Engineer: Which surface does this antibody Fv cover on its target, the DUF3467 domain-containing protein from Sphingomonadaceae?

Target: MSADKPHERFSAQATFYLRNLDPEDLQAEAIAVHYQDPPRPSESGGTTISLRFPALIVAHYVAEGGAVAEKVARILNAHWDDE

Starting Fv: VH: QVQLQESGPGLVKPSETLSLTCTVSGGSLSSRNYAWGWIRQPPGKGLEWIGSIYAVGSTDYNPSLKSRVTISVDTSKNQFSLKMNSMTAADTAVYYCARLHLDLLPDGRFYPELYVDYWGQGTLVTVSS VL: QSALTQPPSVSGAPGQRVAISCTGSSANLGAGAAVHWYQQLPRTAPKLLIYGNSNRPSGVPDRFSGSQSGTSASLVITGLQPEDEADYFCQSLDVYNYAVVFGTGTKVTVL

Predicted starting complex, target first:
Amino acid sequence: MSADKPHERFSAQATFYLRNLDPEDLQAEAIAVHYQDPPRPSESGGTTISLRFPALIVAHYVAEGGAVAEKVARILNAHWDDE
Amino acid sequence: QVQLQESGPGLVKPSETLSLTCTVSGGSLSSRNYAWGWIRQPPGKGLEWIGSIYAVGSTDYNPSLKSRVTISVDTSKNQFSLKMNSMTAADTAVYYCARLHLDLLPDGRFYPELYVDYWGQGTLVTVSS
Amino acid sequence: QSALTQPPSVSGAPGQRVAISCTGSSANLGAGAAVHWYQQLPRTAPKLLIYGNSNRPSGVPDRFSGSQSGTSASLVITGLQPEDEADYFCQSLDVYNYAVVFGTGTKVTVL
């Protein structure tokens, strides 16, 4: 079932990126929209995949931050290839 | 040199939440060339990957478990953790923490492979009333 | 998510050659994802045996070798020894679901 599921560039999930910026910040977990490139062929004939990077972090004060991130990800996926 | 040690309860009641912690010594959770993961093995059965956490802060989960699994990291304690909700008897297994090696390409973004280069000793978790 | 398929068991006498197959799908081996192998001795954690289809980590004897072609991979043990009696698992990466996928496991018995 190789490419039956289209690649989704954006997804909402938790991230610990903020702890990478300040290890003393004990609020390590944040909600983010993540970006991931589609898989790419390699020169050796195999396939490489991208890490998933936190791209847009929802501020801690936003109510329902997970739902906001999910909606943003859906909108970005639906319109990414628009002008 | 890298050592991984699981800790947590060996017995969990049905419907309760499993919490396990892996303490890493001889290595850093911040290295981009490694991911940190959880793998389980029911008695007498095969290996099942649960999920992995990456230095960039993202996670990947087994799609069949994703709705009830959370992996987190505490870099100040050099620990990462597994939380699995709604445990049932089918979740009885040896749980391993693991270091996964990425062969990260020079662009720092893409990799062709992901494999486990160090396993913890494993901890048996029994789900029983 | 589907597991990689391995025979449940293989056996051989000491000194013989055994081979363990690992069959995947278009989402993993067929997409060019590499295959890795683990040895699990009784009541122990698995240990890395082969990575990147055919590379042996330091300390793994050269009687263990791996190969991959198409949707199939193989682990070959030559000069089979009693201490090789163990479970062997292949592992790859589902490049579309970003998931680590293990094989069903093969018990090697030394007769």

Analyst: Mainly the stretch from T47 to F53, where hydrophobic I49 and L51 lie, along with charged D37 and R40 and a patch around F16. Antibody residues carry VH or VL, unprefixed residues are the target's, and numbering is sequential along each chain. All structures here are computed, and effects on binding come from scoring those models, not from measurement.

Engineer: What happens with VH T59→S and VL Y98→I?

Analyst: This candidate ranks better and becomes the parent sequence. VH S59 in CDR-H2 keeps the backbone hydrogen bond to Q13 but loses the side-chain one. VL I98 in CDR-L3 still meets I49, giving up the tyrosine's contacts with H7 and Q36. These losses don't explain the gain.

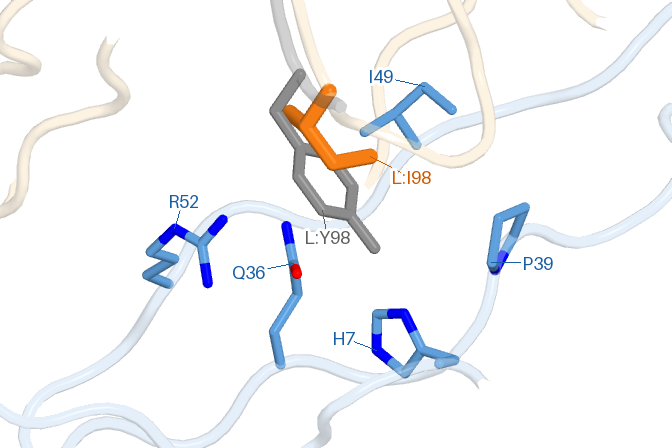
VL Y98→I near H7, Q36 and I49, with the old side chain gray, the new one orange and target residues blue. Only one of the repeated predictions is pictured each time, with dashes for its possible hydrogen bonds; the discussion ignores those that don't recur across predictions.

Engineer: How about VH I53→L, D60→G, G108→S and Y111→W together?

Analyst: They rank far worse, with no reliable pose. Glycine cannot keep VH D60's salt bridge to R52, and tryptophan may fit poorly against I49 and L51, but no single edit can be blamed.

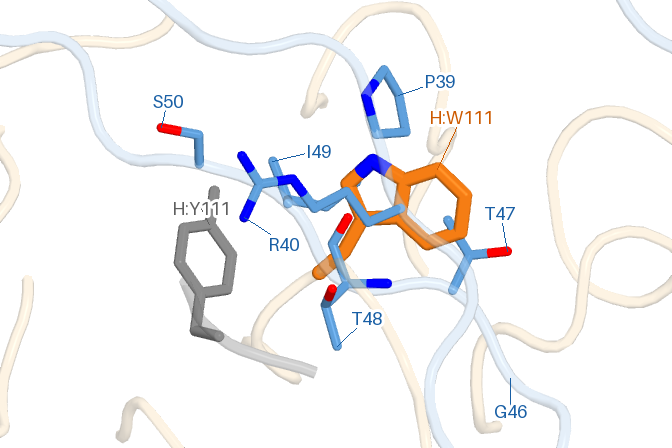
VH Y111→W laid onto the parent pose, near T47, T48 and I49.

Engineer: And VH F110→Y with VL I98→Y?

Analyst: The ranking is about level, so neither is kept. In CDR-H3, VH Y110 trades packing against D37 for a hydrogen bond to the P38 backbone, while VH D107 gains a salt bridge to R40. VL Y98 recovers H7 and Q36.

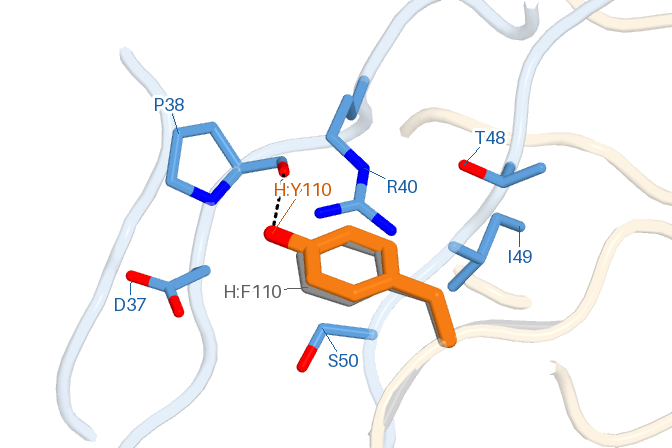
VH F110→Y beside D37, P38 and R40.

Engineer: What does VH F110→Y do alone?

Analyst: Predicted binding is essentially unchanged, and the parent sequence stays. The ring still lies against R40 and T48 through S50, and the VH D107 salt bridge appears again, so either aromatic seems to fit. Comparison with the previous candidate also suggests that tyrosine and isoleucine serve similarly at VL 98.

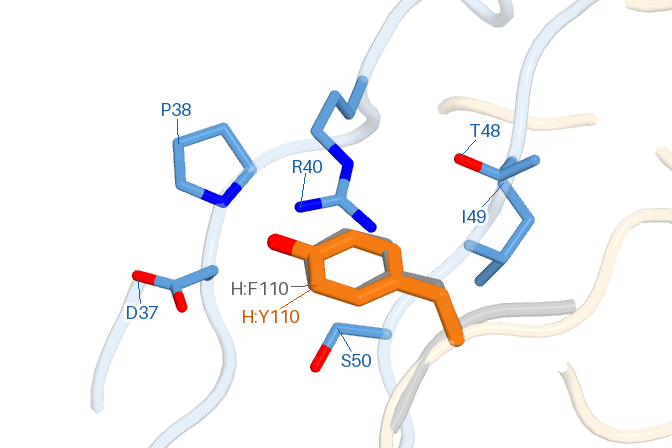
VH F110→Y with R40, T48, I49 and S50.

Engineer: What about VH S59→T plus Y111→D?

Analyst: That pair is inferior by the score and is dropped. VH T59 retains the backbone bond to Q13. VH D111 only grazes T47 and T48, losing the tyrosine's backbone pairing with I49 and its packing against I49 and L51. A carboxylate plausibly suits those hydrophobic residues poorly, though the edit isn't isolated.

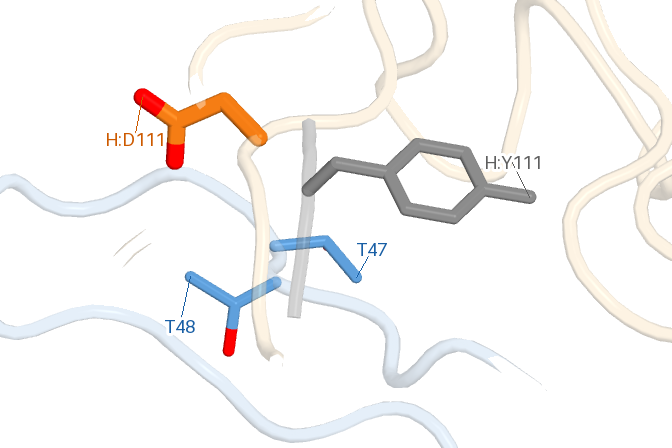
VH Y111→D near T47 and T48, with the old binder laid onto the new pose.

Engineer: How does VH V56→F fare?

Analyst: It is predicted to boost binding and joins the parent sequence. In CDR-H2, valine rests against F53 alone, whereas phenylalanine spans L51, R52, F53 and P54, and its backbone bonds to N20. The larger ring probably covers surface that valine cannot reach. Nearby, VH S58 switches its hydrogen bonding from the R52 backbone to T15 and H34.

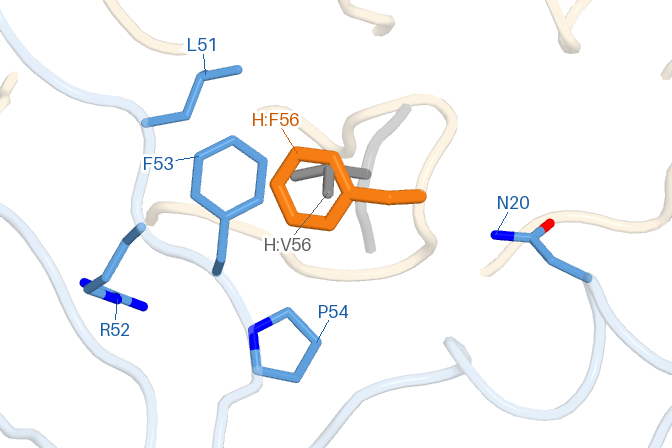
VH V56→F among N20, L51, R52, F53 and P54.

Engineer: What comes of VH Y54→Q, S59→N and R109→K with VL L93→E?

Analyst: The candidate is far less likely to bind, by the model, and has no dependable placement. In the parent, VH Y54 meets L51, VH R109 forms a salt bridge with D37, and VL L93 touches I49. Putting polar groups beside I49 and L51 may be costly, as may shortening the arginine to lysine.

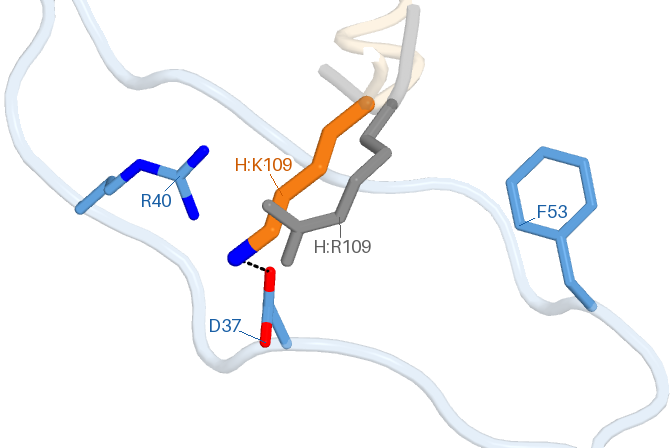
VH R109→K with D37, R40 and F53.

Engineer: And VL Y96→V by itself?

Analyst: It ranks far worse, and no convincing complex emerges. This CDR-L3 tyrosine has no consistent target contact in the parent, so contacts don't explain the result. Its ring might support the loop's shape.

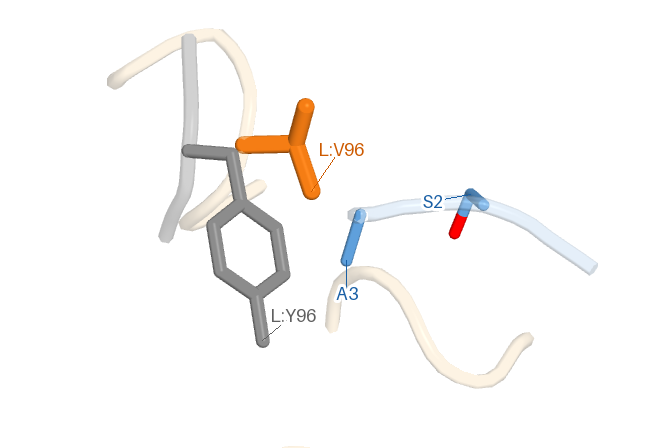
VL Y96→V laid onto the parent pose, near S2 and A3.

Engineer: What follows from VH G57→R with VL S26→R?

Analyst: They are predicted to diminish binding sharply. VH G57 makes backbone hydrogen bonds with T15 and F16; arginine loses these and leans on Y17, while neighboring VH F56 lets go of N20 and L51. A new salt bridge from VL R26 to D4 doesn't compensate. Glycine probably lets CDR-H2 approach closely enough for backbone pairing.

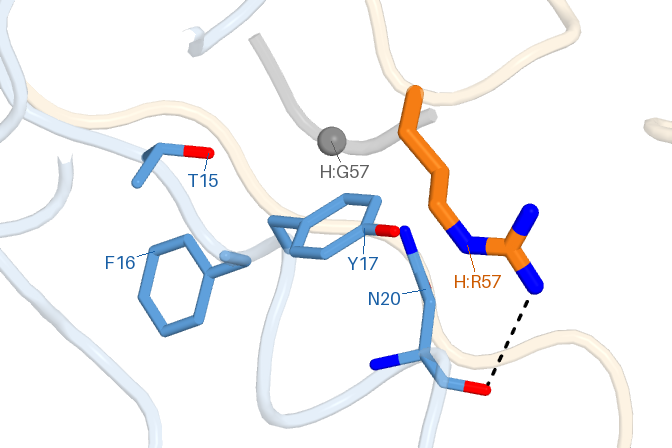
VH G57→R near T15, F16, Y17 and N20.

Engineer: What does the model make of VH G108→F?

Analyst: It is far inferior by the score, without a trustworthy pose. This CDR-H3 glycine only brushes L51 and F53. The loop may need its backbone flexibility, or may lack room for a ring.

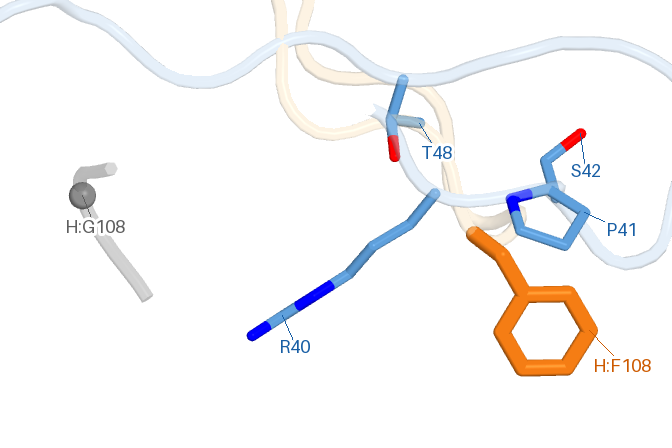
VH G108→F laid onto the parent pose, near R40, P41, S42 and T48.

Engineer: How about VL S26→N?

Analyst: It ranks about the same and isn't carried forward. Neither serine nor asparagine steadily engages the target from this CDR-L1 position, which fits a mild polar swap at the interface's edge.

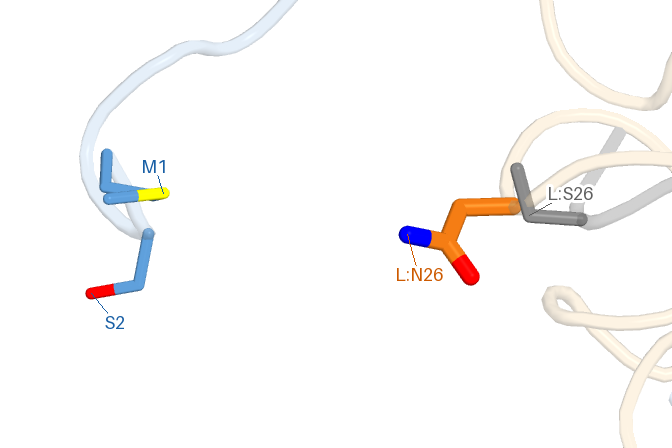
VL S26→N near M1 and S2.

Engineer: And VH F56→K?

Analyst: Binding becomes much less likely, by the model. The antibody adopts a different pose, with lysine against P23 and the ring's contacts from L51 to P54 gone. Since valine also holds the original site, the position seems to favor hydrophobic side chains, and a positive charge may be unwelcome beside R52.

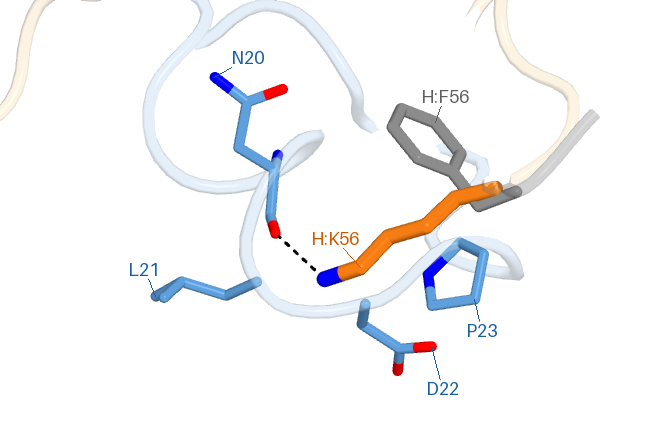
VH F56→K near N20, D22 and P23, with the old binder laid onto the new pose.

Engineer: What about VH Y111→F combined with VL Y96→V?

Analyst: This candidate ranks far worse and cannot be placed with confidence. VL Y96→V does that alone, so we learn little about whether VH Y111 needs its hydroxyl when lying against I49 and L51.

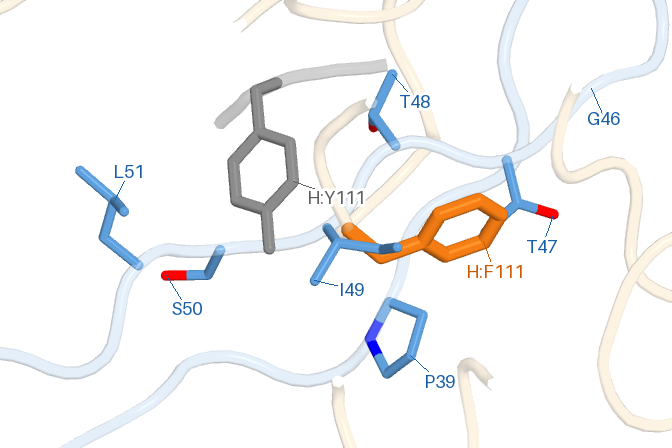
VH Y111→F laid onto the parent pose, near T48, I49 and L51.

Engineer: How do VH I53→V, L105→T, F110→Y and Y111→D fare together?

Analyst: They are roughly equal to the parent sequence by the score, so it stays. VH V53 has no stable contact, VH T105 loses T48, and VH D111 again leaves I49 and L51. This time, however, VH Y110 takes over the backbone pairing with I49 and the packing against both residues, while VH R109 bonds to the backbones of P38 and T48. That rearrangement may be why aspartate is tolerated here.

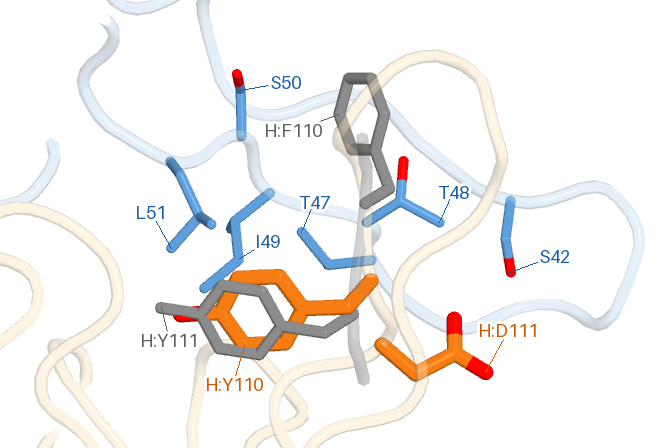
VH F110→Y and Y111→D near T47, I49 and L51, with the old binder laid onto the new pose.

Engineer: What happens with VH F110→Y, Y111→I and E113→R plus VL G32→S?

Analyst: The combination ranks better and becomes the parent sequence. VH Y110 keeps the phenylalanine's packing and adds a hydrogen bond to the P38 backbone, and VH D107 pairs with R40. VH I111 preserves the backbone bond to I49 and the contacts with I49 and L51, suggesting that a ring is unnecessary there. Backbone pairing with T47 passes from VL 32 to VL A31, while VH 113 has no lasting target contact before or after. No one edit can take the credit.

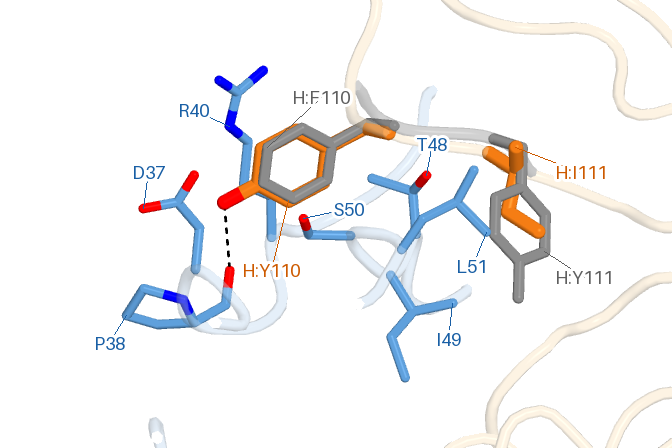
VH F110→Y and Y111→I with P38, R40, I49 and L51.

Engineer: And VH F56→I, S58→H and R109→Y with VL A33→Q?

Analyst: They are predicted to diminish binding greatly, leaving no credible pose. The edits remove the VH F56 ring, the VH S58 hydroxyl that bonds to T15 and H34, and the VH R109 charge that pairs with D37. They also enlarge VL A33, which skims S44 through G46. Any of these could contribute.

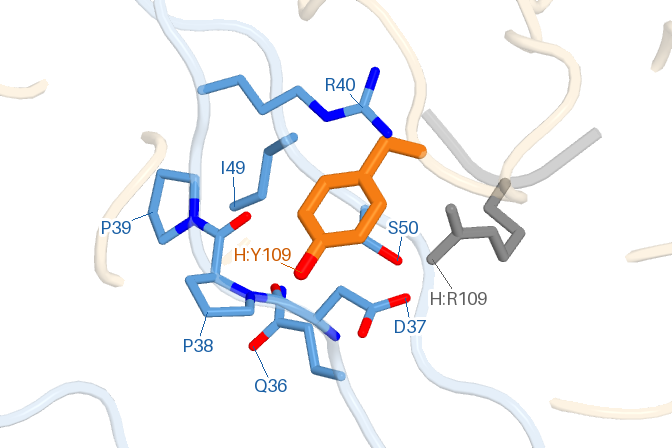
VH R109→Y laid onto the parent pose, near D37, P38 and R40.

Engineer: Which design is best overall?

Analyst: The one carrying VH V56→F, T59→S, F110→Y, Y111→I and E113→R, with VL G32→S and Y98→I. It ranks far better than the start, and its predicted interface is moderately confident.

Final Fv: VH: QVQLQESGPGLVKPSETLSLTCTVSGGSLSSRNYAWGWIRQPPGKGLEWIGSIYAFGSSDYNPSLKSRVTISVDTSKNQFSLKMNSMTAADTAVYYCARLHLDLLPDGRYIPRLYVDYWGQGTLVTVSS VL: QSALTQPPSVSGAPGQRVAISCTGSSANLGASAAVHWYQQLPRTAPKLLIYGNSNRPSGVPDRFSGSQSGTSASLVITGLQPEDEADYFCQSLDVYNIAVVFGTGTKVTVL

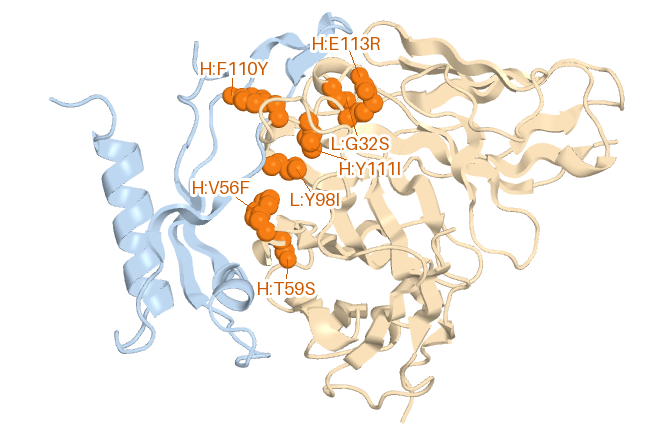
The whole final complex, with the target pale blue, the binder pale orange and side chains that differ from the start as orange spheres.

Engineer: So what does this target want from a binder?

Analyst: The predictions favor hydrophobic cover from I49 to P54. The clearest case is phenylalanine at VH 56, supported by an aromatic at VH 110 and tyrosine or isoleucine at VH 111 and VL 98. Backbone pairing runs alongside, from VH G57 to F16, CDR-H3 to I49 and L51, and CDR-L1 to T47. The best model also has salt bridges from VH D60 to R52, VH D107 to R40 and VH R109 to D37, though no candidate edits any of those residues alone.

The predictions argue against lysine at VH 56, bulk at VH G108 and probably VH G57, and likely aspartate at VH 111 unless a neighbor takes over its contacts. They also favor keeping VL Y96, which shows that a residue with little direct contact is not always free to change.